# Substitutions in an antibody Fv against a Nostoc prepilin-type protein

The target was a prepilin-type N-terminal cleavage/methylation domain-containing protein from Nostoc, or possibly one domain of it.

Target sequence: MSCKAFQALGTSTASSFNQAQQSYYLNHERFSTSLSELQTNIEPKMGKYNFFVKTINSPKKHEITYFYAVSSLSGLKSYVSAVAVIPDVNSKNNDILTITITCETNSPSQNKPTDPQIKNTDLSCGKEQFEIKH

Starting Fv: VH: EVQLVQSGAEVKKPGESLKISCKGSGYTFDDYNIGWVRQMPGKGLEWMGDIDPDESDTYYSEKFKVQVTISADKSISTAYLQWSSLKASDTAMYYCAREDPYEPGRAMYWGQGTLVTVSS VL: DIVMTQTPLSLSVTPGQPASISCRSSQSLGAEMQFQMLHWYLQKPGQSPQLLIYEAYWRHEGVPDRFSGSGSGTDFTLKISRVEAEDVGVYYCMQTLQRPFTFGQGTKVEIK

Computed backbone of the complex, before any changes:
């Protein structure tokens, strides 16, 4: 039972959530506000993580959805990911793109990770986190 | 450093007009809503409404909708709360607070408050 | 409008003893796995309100770990594990699920 194995569950679940939300947005032009709409098998607590979701569909702000994998053990890192909508700057038809980020806390943490920030067309991780590349 | 600085205390008579201000600094003013909160003497907090200063979009709690006007001048990073005709029942402390665009209830920055006293 | 009801409205506590404040909403403020749109503020005597707990569970930066929040749906609790003199003031719950945002009536906490 290694920290790597538990943390892999957290990151793989975040990736699955992000992909499901991107697909959902393509078909519905909004992010899902419920896991049942995404038809995932994500449960509130899996392995050594508590999972949370938050979706913002406000037209005055970036449309963005978050996934949180918050460690239930003191020795595990926590994760936060985002899927955001940005305008396609190369399109004349007001087309949009979805972009993602997945962030890992620098140190083990049982606290809610600071949300990824969106500025213009870029996502970045919050304080004391770094981006996980796939 | 983020700050919200409100205009000074006011002593007014019923029927007079009043416009109080909330100046934001240390951040991009247009990116955050400004909410107004009333606290009558010895009473609790009441959310009055807010404004998106970028689009001048306002929302009023029904209780305050016809009693006050919320506005902003983004060129000077200032939000306003305004009465056209004050009543004695308007006597209260008024706070402005910066609302997070993604988490509005996470108002980390509050003005110092403006005491408005309306009496004969 | 969502009605927020706090109990008790006043609480007198011996220093070092725990305190617990309840907040009930007239509508659910979030499903399981969703953050609850319920926040806790403290207004110390003569001061502006300050954020303690956001989304029911998460301590704001700088808030001591003796403060904790719990609950979901319509029932929420703020706990102070050991009340200190600096904790005196009025505690408010607030919902931000929908406008108009609404506060509870407040719970005044005093030291005996």
């Amino acid at each position: 039972m290694s920290c790597k194995a538990f943390q892999a569950l957290g990151t793989s679940t975040a990736s699955s959530f992000n992909q499901a939300q991107q697909s959902y947005y393509l078909n519905h032009e909004r992010f899902s506000t419920s896991l049942s709409e995404l038809q995932t098998n994500i449960e509130p607590k899996m392995g050594k993580y508590n999972f949370f979701v938050k979706t913002i569909n406000s037209p005055k702000k970036h449309e963005i959805t978050y996934f949180y994998a918050v460690s239930s053990l003191s020795g595990l890192k926590s994760y936060v990911s985002a899927v955001a909508v940005i305008p396609d700057v190369n399109s004349k038809n007001n087309d949009i793109l979805t972009i993602t980020i997945t962030c890992e806390t620098n140190s083990p943490s049982q606290n809610k990770p600071t949300d990824p920030q969106i500025k213009n067309t870029d996502l970045s991780c919050g304080k004391e986190q770094f981006e996980i590349k796939h | 450093e983020v700050q919200l600085v409100q205009s000074g205390a006011e002593v007014k008579k019923p029927g007079e007009s009043l416009k109080i201000s909330c100046k934001g600094s240390g951040y991009t003013f247009d990116d955050y809503n400004i909410g107004w909160v009333r606290q009558m003497p010895g009473k609790g907090l009441e959310w009055m409404g807010d404004i998106d200063p970028d689009e001048s979009d306002t929302y009023y709690s029904e209780k305050f909708k016809v009693q006050v006007t919320i506005s902003a001048d983004k060129s000077i990073s200032t939000a306003y709360l305004q009465w056209s005709s004050l009543k004695a029942s308007d006597t209260a402390m008024y706070y402005c607070a910066r609302e997070d665009p993604y988490e509005p209830g996470r108002a980390m920055y509050w003005g110092q408050g403006t005491l408005v006293t309306v009496s004969s | 409008d969502i009605v927020m009801t706090q109990t008790p409205l006043s609480l007198s506590v011996t220093p070092g003893q725990p305190a617990s404040i309840s907040c009930r909403s007239s509508q659910s403020l979030g499903a399981e796995m969703q953050f609850q749109m319920l926040h806790w503020y403290l207004q110390k005597p003569g001061q502006s309100p300050q954020l303690l707990i956001y989304e029911a569970y998460w301590r704001h930066e700088g808030v001591p770990d003796r403060f904790s929040g719990s609950g979901s749906g319509t029932d929420f609790t703020l706990k102070i594990s050991r009340v200190e003199a600096e904790d005196v003031g009025v505690y408010y719950c607030m919902q931000t699920l929908q406008r108009p945002f609404t506060f509870g009536q407040g719970t005044k906490v005093e030291i005996k």

The site lay across strands bearing Phe51, Phe52, Val53, Lys54, Ile56 and Tyr68, with helical Leu35 and the loop residues Pro44, Lys60, Lys61 and Lys112 nearby. It thus mixed hydrophobic surface with positive charge. The starting Fv engaged it through CDR-H3, CDR-L1 and CDR-L2.

Antibody residues carry a VH or VL prefix and are numbered sequentially along each chain; residues without a prefix are the target's. All structures and outcomes were computed predictions, not laboratory measurements. Each design was built on and compared with the reference, the best design up to that point, beginning with the starting Fv.

1. VH D57E lengthened a CDR-H2 aspartate that had no consistent contact with the target. With it in place, predicted binding stayed about level. The glutamate found no partner either, which probably explained the indifference, and the starting Fv remained the reference.

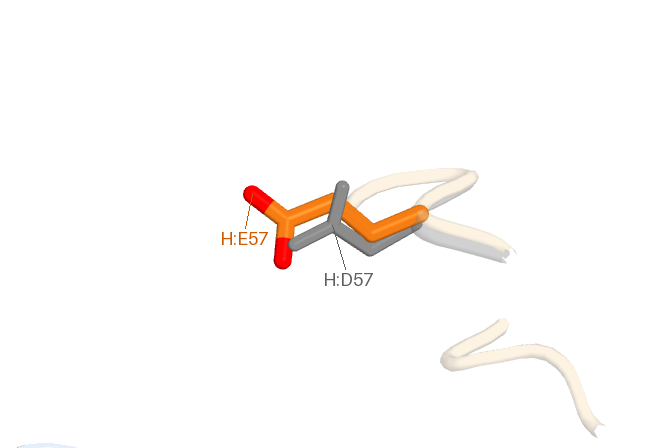
VH D57E, with the old binder overlaid on the new pose, the old side chain gray and the new one orange; target residues, blue in close-ups, were too distant to draw. Each close-up shows one of several predicted models, with close polar atoms joined by dashes; some don't hold up in repeat predictions, and the text doesn't count them.

2. VL Y57M replaced a CDR-L2 tyrosine that made no lasting target contact. Predicted affinity went up sharply. VL Met57 rested against Phe52, suggesting that a flexible, nonpolar side chain could reach a hydrophobic patch that the rigid ring had missed. This design became the reference.

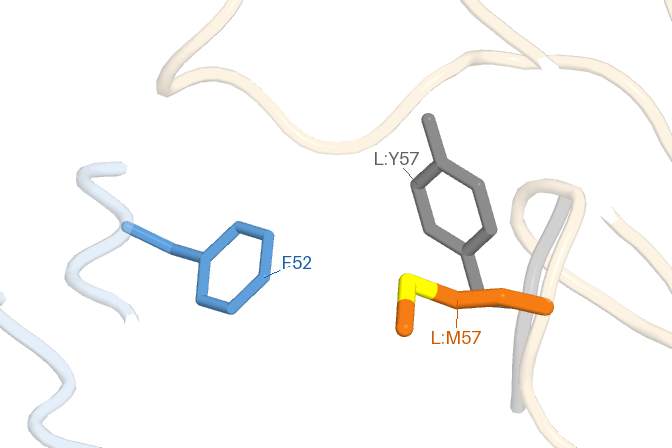
VL Y57M beside target Phe52.

3. VH Y102T + VL M33W + VL W58V altered three loops. VH Tyr102 had touched Ile56 and Lys61, and VL Trp58 had covered Phe52, Val70, Asn111 and Lys112. VL Met33 had nestled among Leu35, Pro44 and Phe51, with a backbone hydrogen bond to Val53. Set against the reference, the variant was a far weaker predicted binder. It could not be placed reliably on the target, so no contacts explained the loss and no single substitution could be blamed. None was kept.

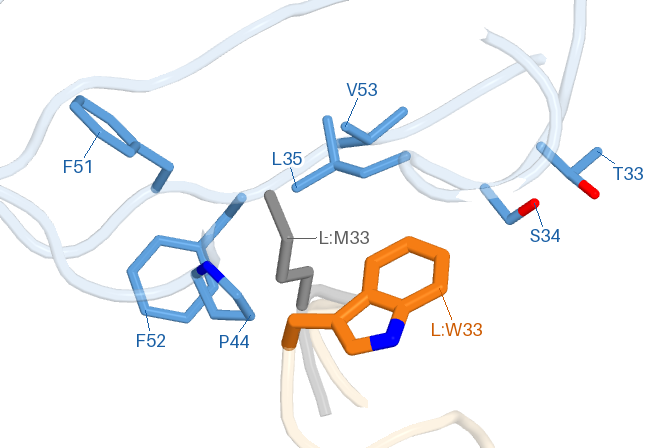
VL M33W with target Thr33, Leu35, Pro44, Phe51 and Val53.

4. VL F35W enlarged a CDR-L1 ring that lay against Phe52, Tyr68 and Lys112. Modelled affinity was greatly diminished, and the reference stood. The tryptophan kept those neighbors and added Lys54, so the contacts alone did not explain the drop. The larger ring may have fitted the space poorly.

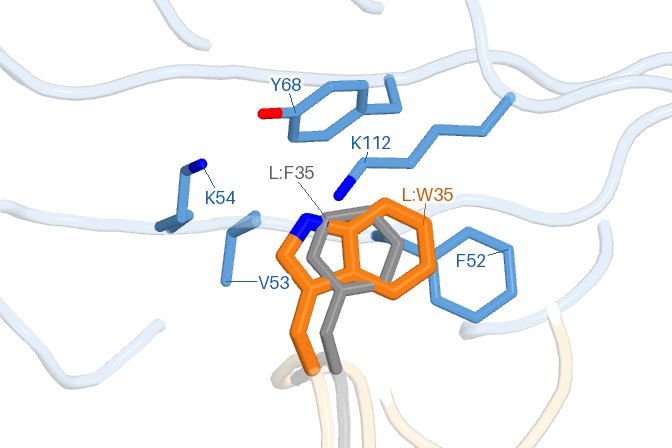
VL F35W among target Phe52, Val53, Lys54, Tyr68 and Lys112.

5. VL W58Y put a smaller aromatic residue where the CDR-L2 tryptophan met Phe52, Val70, Asn111 and Lys112. With this substitution, predicted binding held roughly steady. The tyrosine retained only Asn111 and Lys112, while VL Glu55 gained packing against Lys112. A ring along this target loop appeared to be sufficient, but the reference kept its tryptophan.

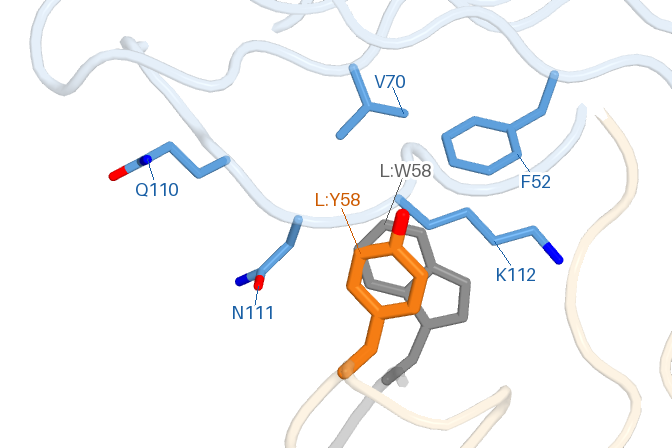
VL W58Y with target Phe52, Val70, Gln110, Asn111 and Lys112.

6. VL E55D shortened a CDR-L2 glutamate that formed a salt bridge with Lys112. Computed affinity went down. The aspartate still paired with Lys112, so no lost contact accounted for the result, although its shorter reach may have made the geometry less favorable. The glutamate stayed.

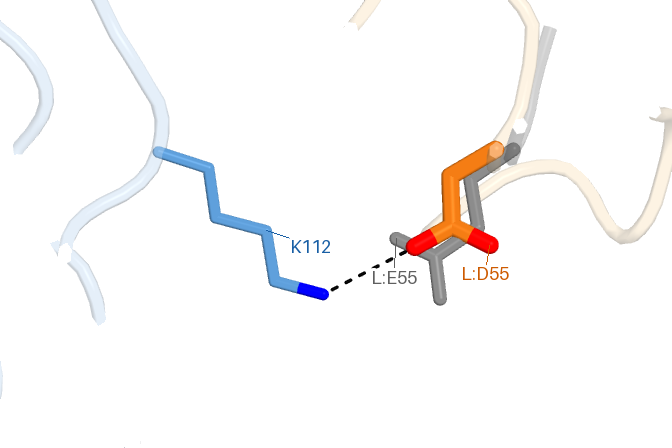
VL E55D beside target Lys112.

7. VL W58S removed the ring that spanned Phe52, Val70, Asn111 and Lys112. Compared with the reference, the variant was predicted to bind far more weakly and was set aside. The serine only grazed Lys112. Since tyrosine had been tolerated, the position seemed to need a broad side chain that could lie along the lysine's nonpolar stem.

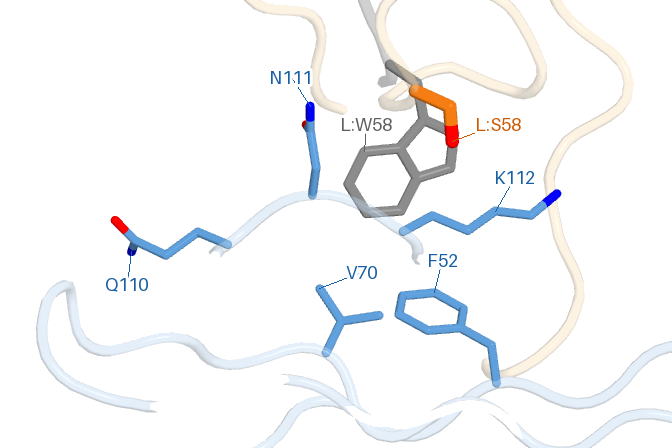
VL W58S with target Phe52, Val70, Gln110, Asn111 and Lys112.

8. VH E55D shortened a CDR-H2 glutamate that was salt-bridged to Lys60. Predicted affinity improved over the reference. The bridge persisted, leaving no obvious cause in the contacts; perhaps the less flexible aspartate held its charge in place at lower cost. The same exchange had hurt at VL 55, so the preferred length of an acid apparently depended on its setting. The new reference carried VL Y57M + VH E55D.

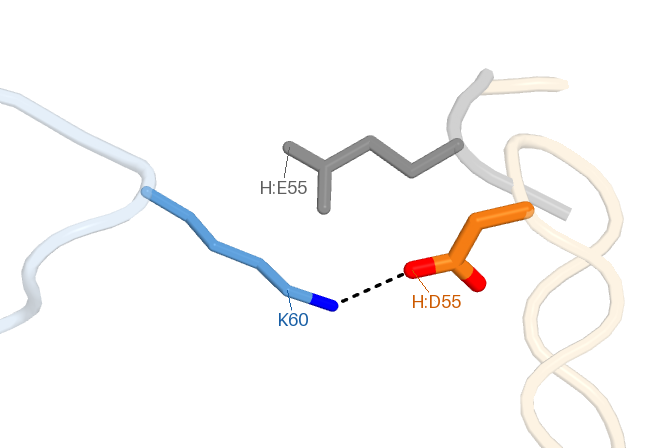
VH E55D beside target Lys60.

9. VL F35Y added a hydroxyl to the ring that contacted Phe52, Tyr68 and Lys112. With it in place, predicted binding fell steeply. The tyrosine traded those contacts for Lys54 and a backbone hydrogen bond with Val53. Elsewhere, VH Asp57 met Lys60 and VL Glu55 bridged to Lys54, but VL Glu32 left Pro44 and VL Trp58 left Asn111. As with tryptophan, the extra bulk seemed hard to accommodate, and the reference was unchanged.

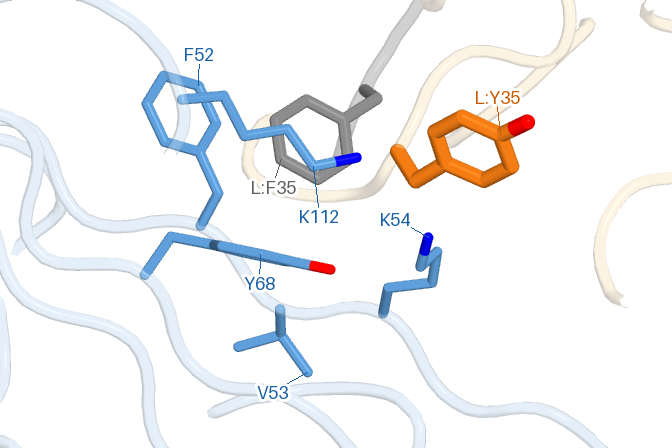
VL F35Y among target Phe52, Val53, Lys54, Tyr68 and Lys112.

10. VL M33F + VL Q34N + VL W58Q changed the methionine lodged among Leu35, Pro44 and Phe51, a glutamine that brushed Thr33 and Val53, and the tryptophan over Phe52, Val70, Asn111 and Lys112. Computed affinity dropped far below the reference, and the design was discarded. VL Phe33 kept the methionine's contacts and added Ile42 and Glu43, while VL Asn34 hydrogen-bonded to the Val53 backbone. VL Gln58 held only Lys112, through packing and a hydrogen bond to its backbone. Losing the ring at VL 58 was a plausible cause, given design 7, but the effects were not separated.

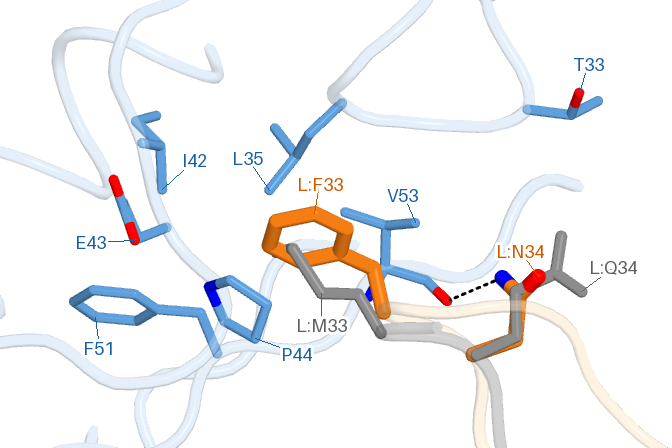
VL M33F + VL Q34N with target Thr33, Leu35, Ile42, Glu43, Pro44, Phe51 and Val53.

11. VH E103S + VL F35I + VL R99Q replaced a CDR-H3 glutamate that paired with Lys54 but sat near the like-charged Asp115, the phenylalanine against Phe52, Tyr68 and Lys112, and a CDR-L3 arginine with no regular partner. Set against the reference, the variant was a stronger predicted binder. VL Ile35 fitted against Phe52, Lys54 and Tyr68 and made a backbone hydrogen bond with Val53. VH Ser103 scarcely reached Lys54, and VL Gln99 remained unengaged. VH Tyr102 moved from Ile56 to Ile64 and gained a backbone hydrogen bond to Lys54, while VH Pro104 took over Ile56. Relief of charge repulsion or a more compact fit at VL 35 could have helped, though neither was tested alone. All three substitutions entered the reference.

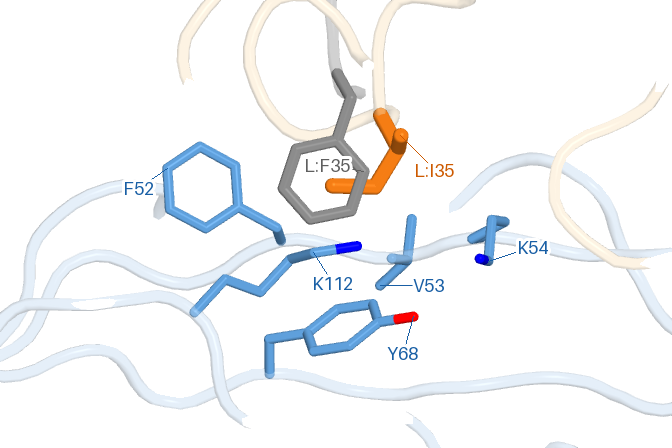
VL F35I among target Phe52, Val53, Lys54, Tyr68 and Lys112.

12. VL I35D + VL M37E + VL Y54E put acids in place of the isoleucine against Phe52, Lys54 and Tyr68, a CDR-L1 methionine against Lys54, and a framework tyrosine in faint contact with Lys112. Modelled affinity was greatly diminished, and the reference stood. No dependable binding arrangement emerged, so there were no new contacts to interpret. The cost of burying charge on hydrophobic surface may have outweighed any attraction to the lysines.

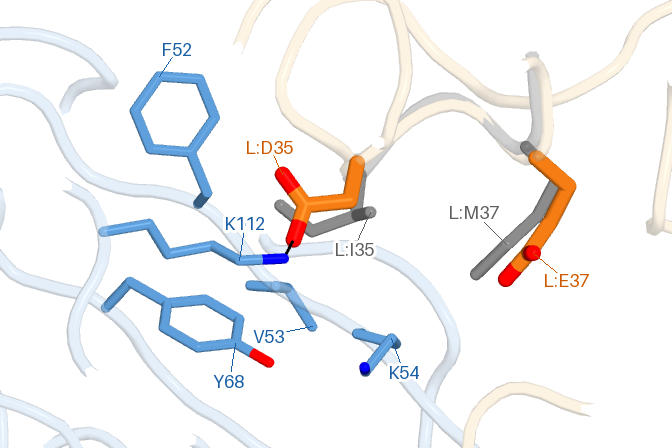
VL I35D + VL M37E with target Phe52, Val53, Lys54, Tyr68 and Lys112.

13. VL Q34D replaced a CDR-L1 glutamine that, in this reference, hydrogen-bonded to the Thr33 backbone. With the aspartate in place, predicted binding stayed about level. It only skimmed Thr33 and Val53, while VL Met33 gained contact with Ile42. Either the hydrogen bond had mattered little or the new packing offset its loss. The substitution was not carried forward.

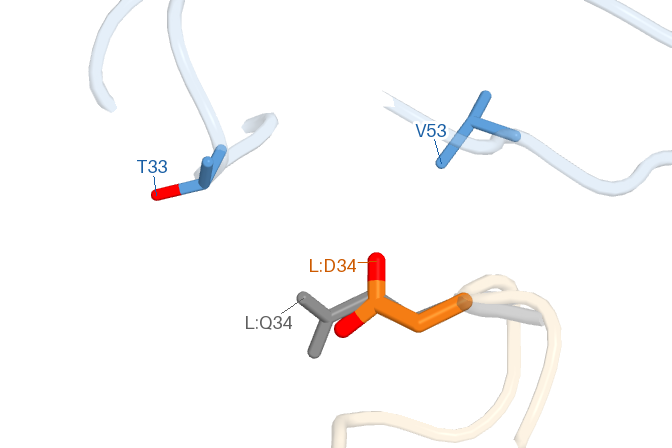
VL Q34D beside target Thr33 and Val53.

14. VH S103Y placed a large ring where the CDR-H3 serine had lightly touched Lys54. Predicted affinity went down sharply. The tyrosine hydrogen-bonded to Lys54 and Asp115 and pressed against both, as well as Ile56. However, VH Pro101 lost Lys61, VH Pro104 lost Ile56, and VH Tyr102 lost its backbone hydrogen bond to Lys54. The ring apparently made its contacts by displacing the rest of the loop, and the serine stayed.

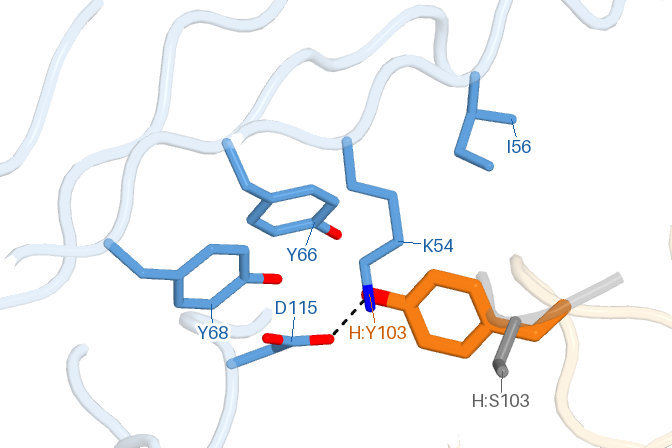
VH S103Y with target Lys54, Ile56, Tyr66, Tyr68 and Asp115.

The best design overall was design 11, which carried VH E55D + VH E103S + VL F35I + VL Y57M + VL R99Q and was predicted to bind far more strongly than the starting Fv.

Final Fv: VH: EVQLVQSGAEVKKPGESLKISCKGSGYTFDDYNIGWVRQMPGKGLEWMGDIDPDDSDTYYSEKFKVQVTISADKSISTAYLQWSSLKASDTAMYYCAREDPYSPGRAMYWGQGTLVTVSS VL: DIVMTQTPLSLSVTPGQPASISCRSSQSLGAEMQIQMLHWYLQKPGQSPQLLIYEAMWRHEGVPDRFSGSGSGTDFTLKISRVEAEDVGVYYCMQTLQQPFTFGQGTKVEIK

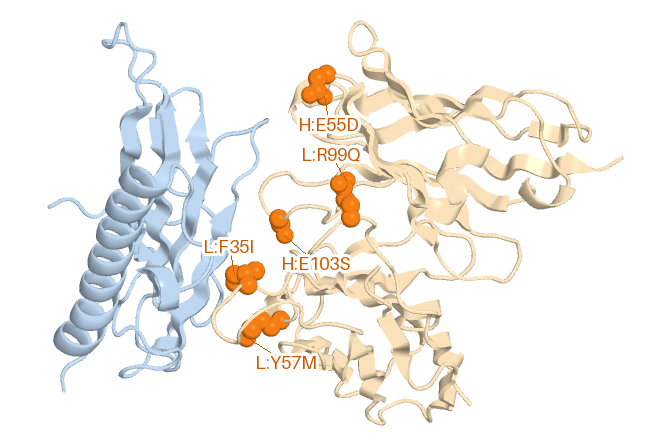
The whole final complex, with the target pale blue, the Fv pale orange and the side chains that differ from the start as orange spheres.

The predictions favored a hydrophobic center supplied by VL. VL Met33 sat among Leu35, Pro44 and Phe51, VL Ile35 lay against Phe52, Lys54 and Tyr68, and both made backbone hydrogen bonds with Val53. Methionine at VL 57 extended the coverage of Phe52, while VL 58 did best with an aromatic ring, tryptophan or tyrosine, along Asn111 and Lys112. In CDR-H3, a small residue at VH 103 was compatible with VH Pro101, VH Tyr102 and VH Pro104 reaching Lys61, Ile64 and Ile56, respectively.

Around that center, the predictions favored acids facing lysines, with glutamate preferred at VL 55 and aspartate at VH 55. In the final model, VL Glu55 paired with Lys54 and Lys112, VL Glu32 with Lys45, and VL Glu61 with Lys127, while the bridge to Lys60 came from VH Asp52. The predictions disfavored rings larger than phenylalanine at VL 35, a small side chain at VL 58, tyrosine at VH 103 and a cluster of acids in the hydrophobic center. Extra contacts at one residue were a poor guide unless the rest of the interface also kept its fit.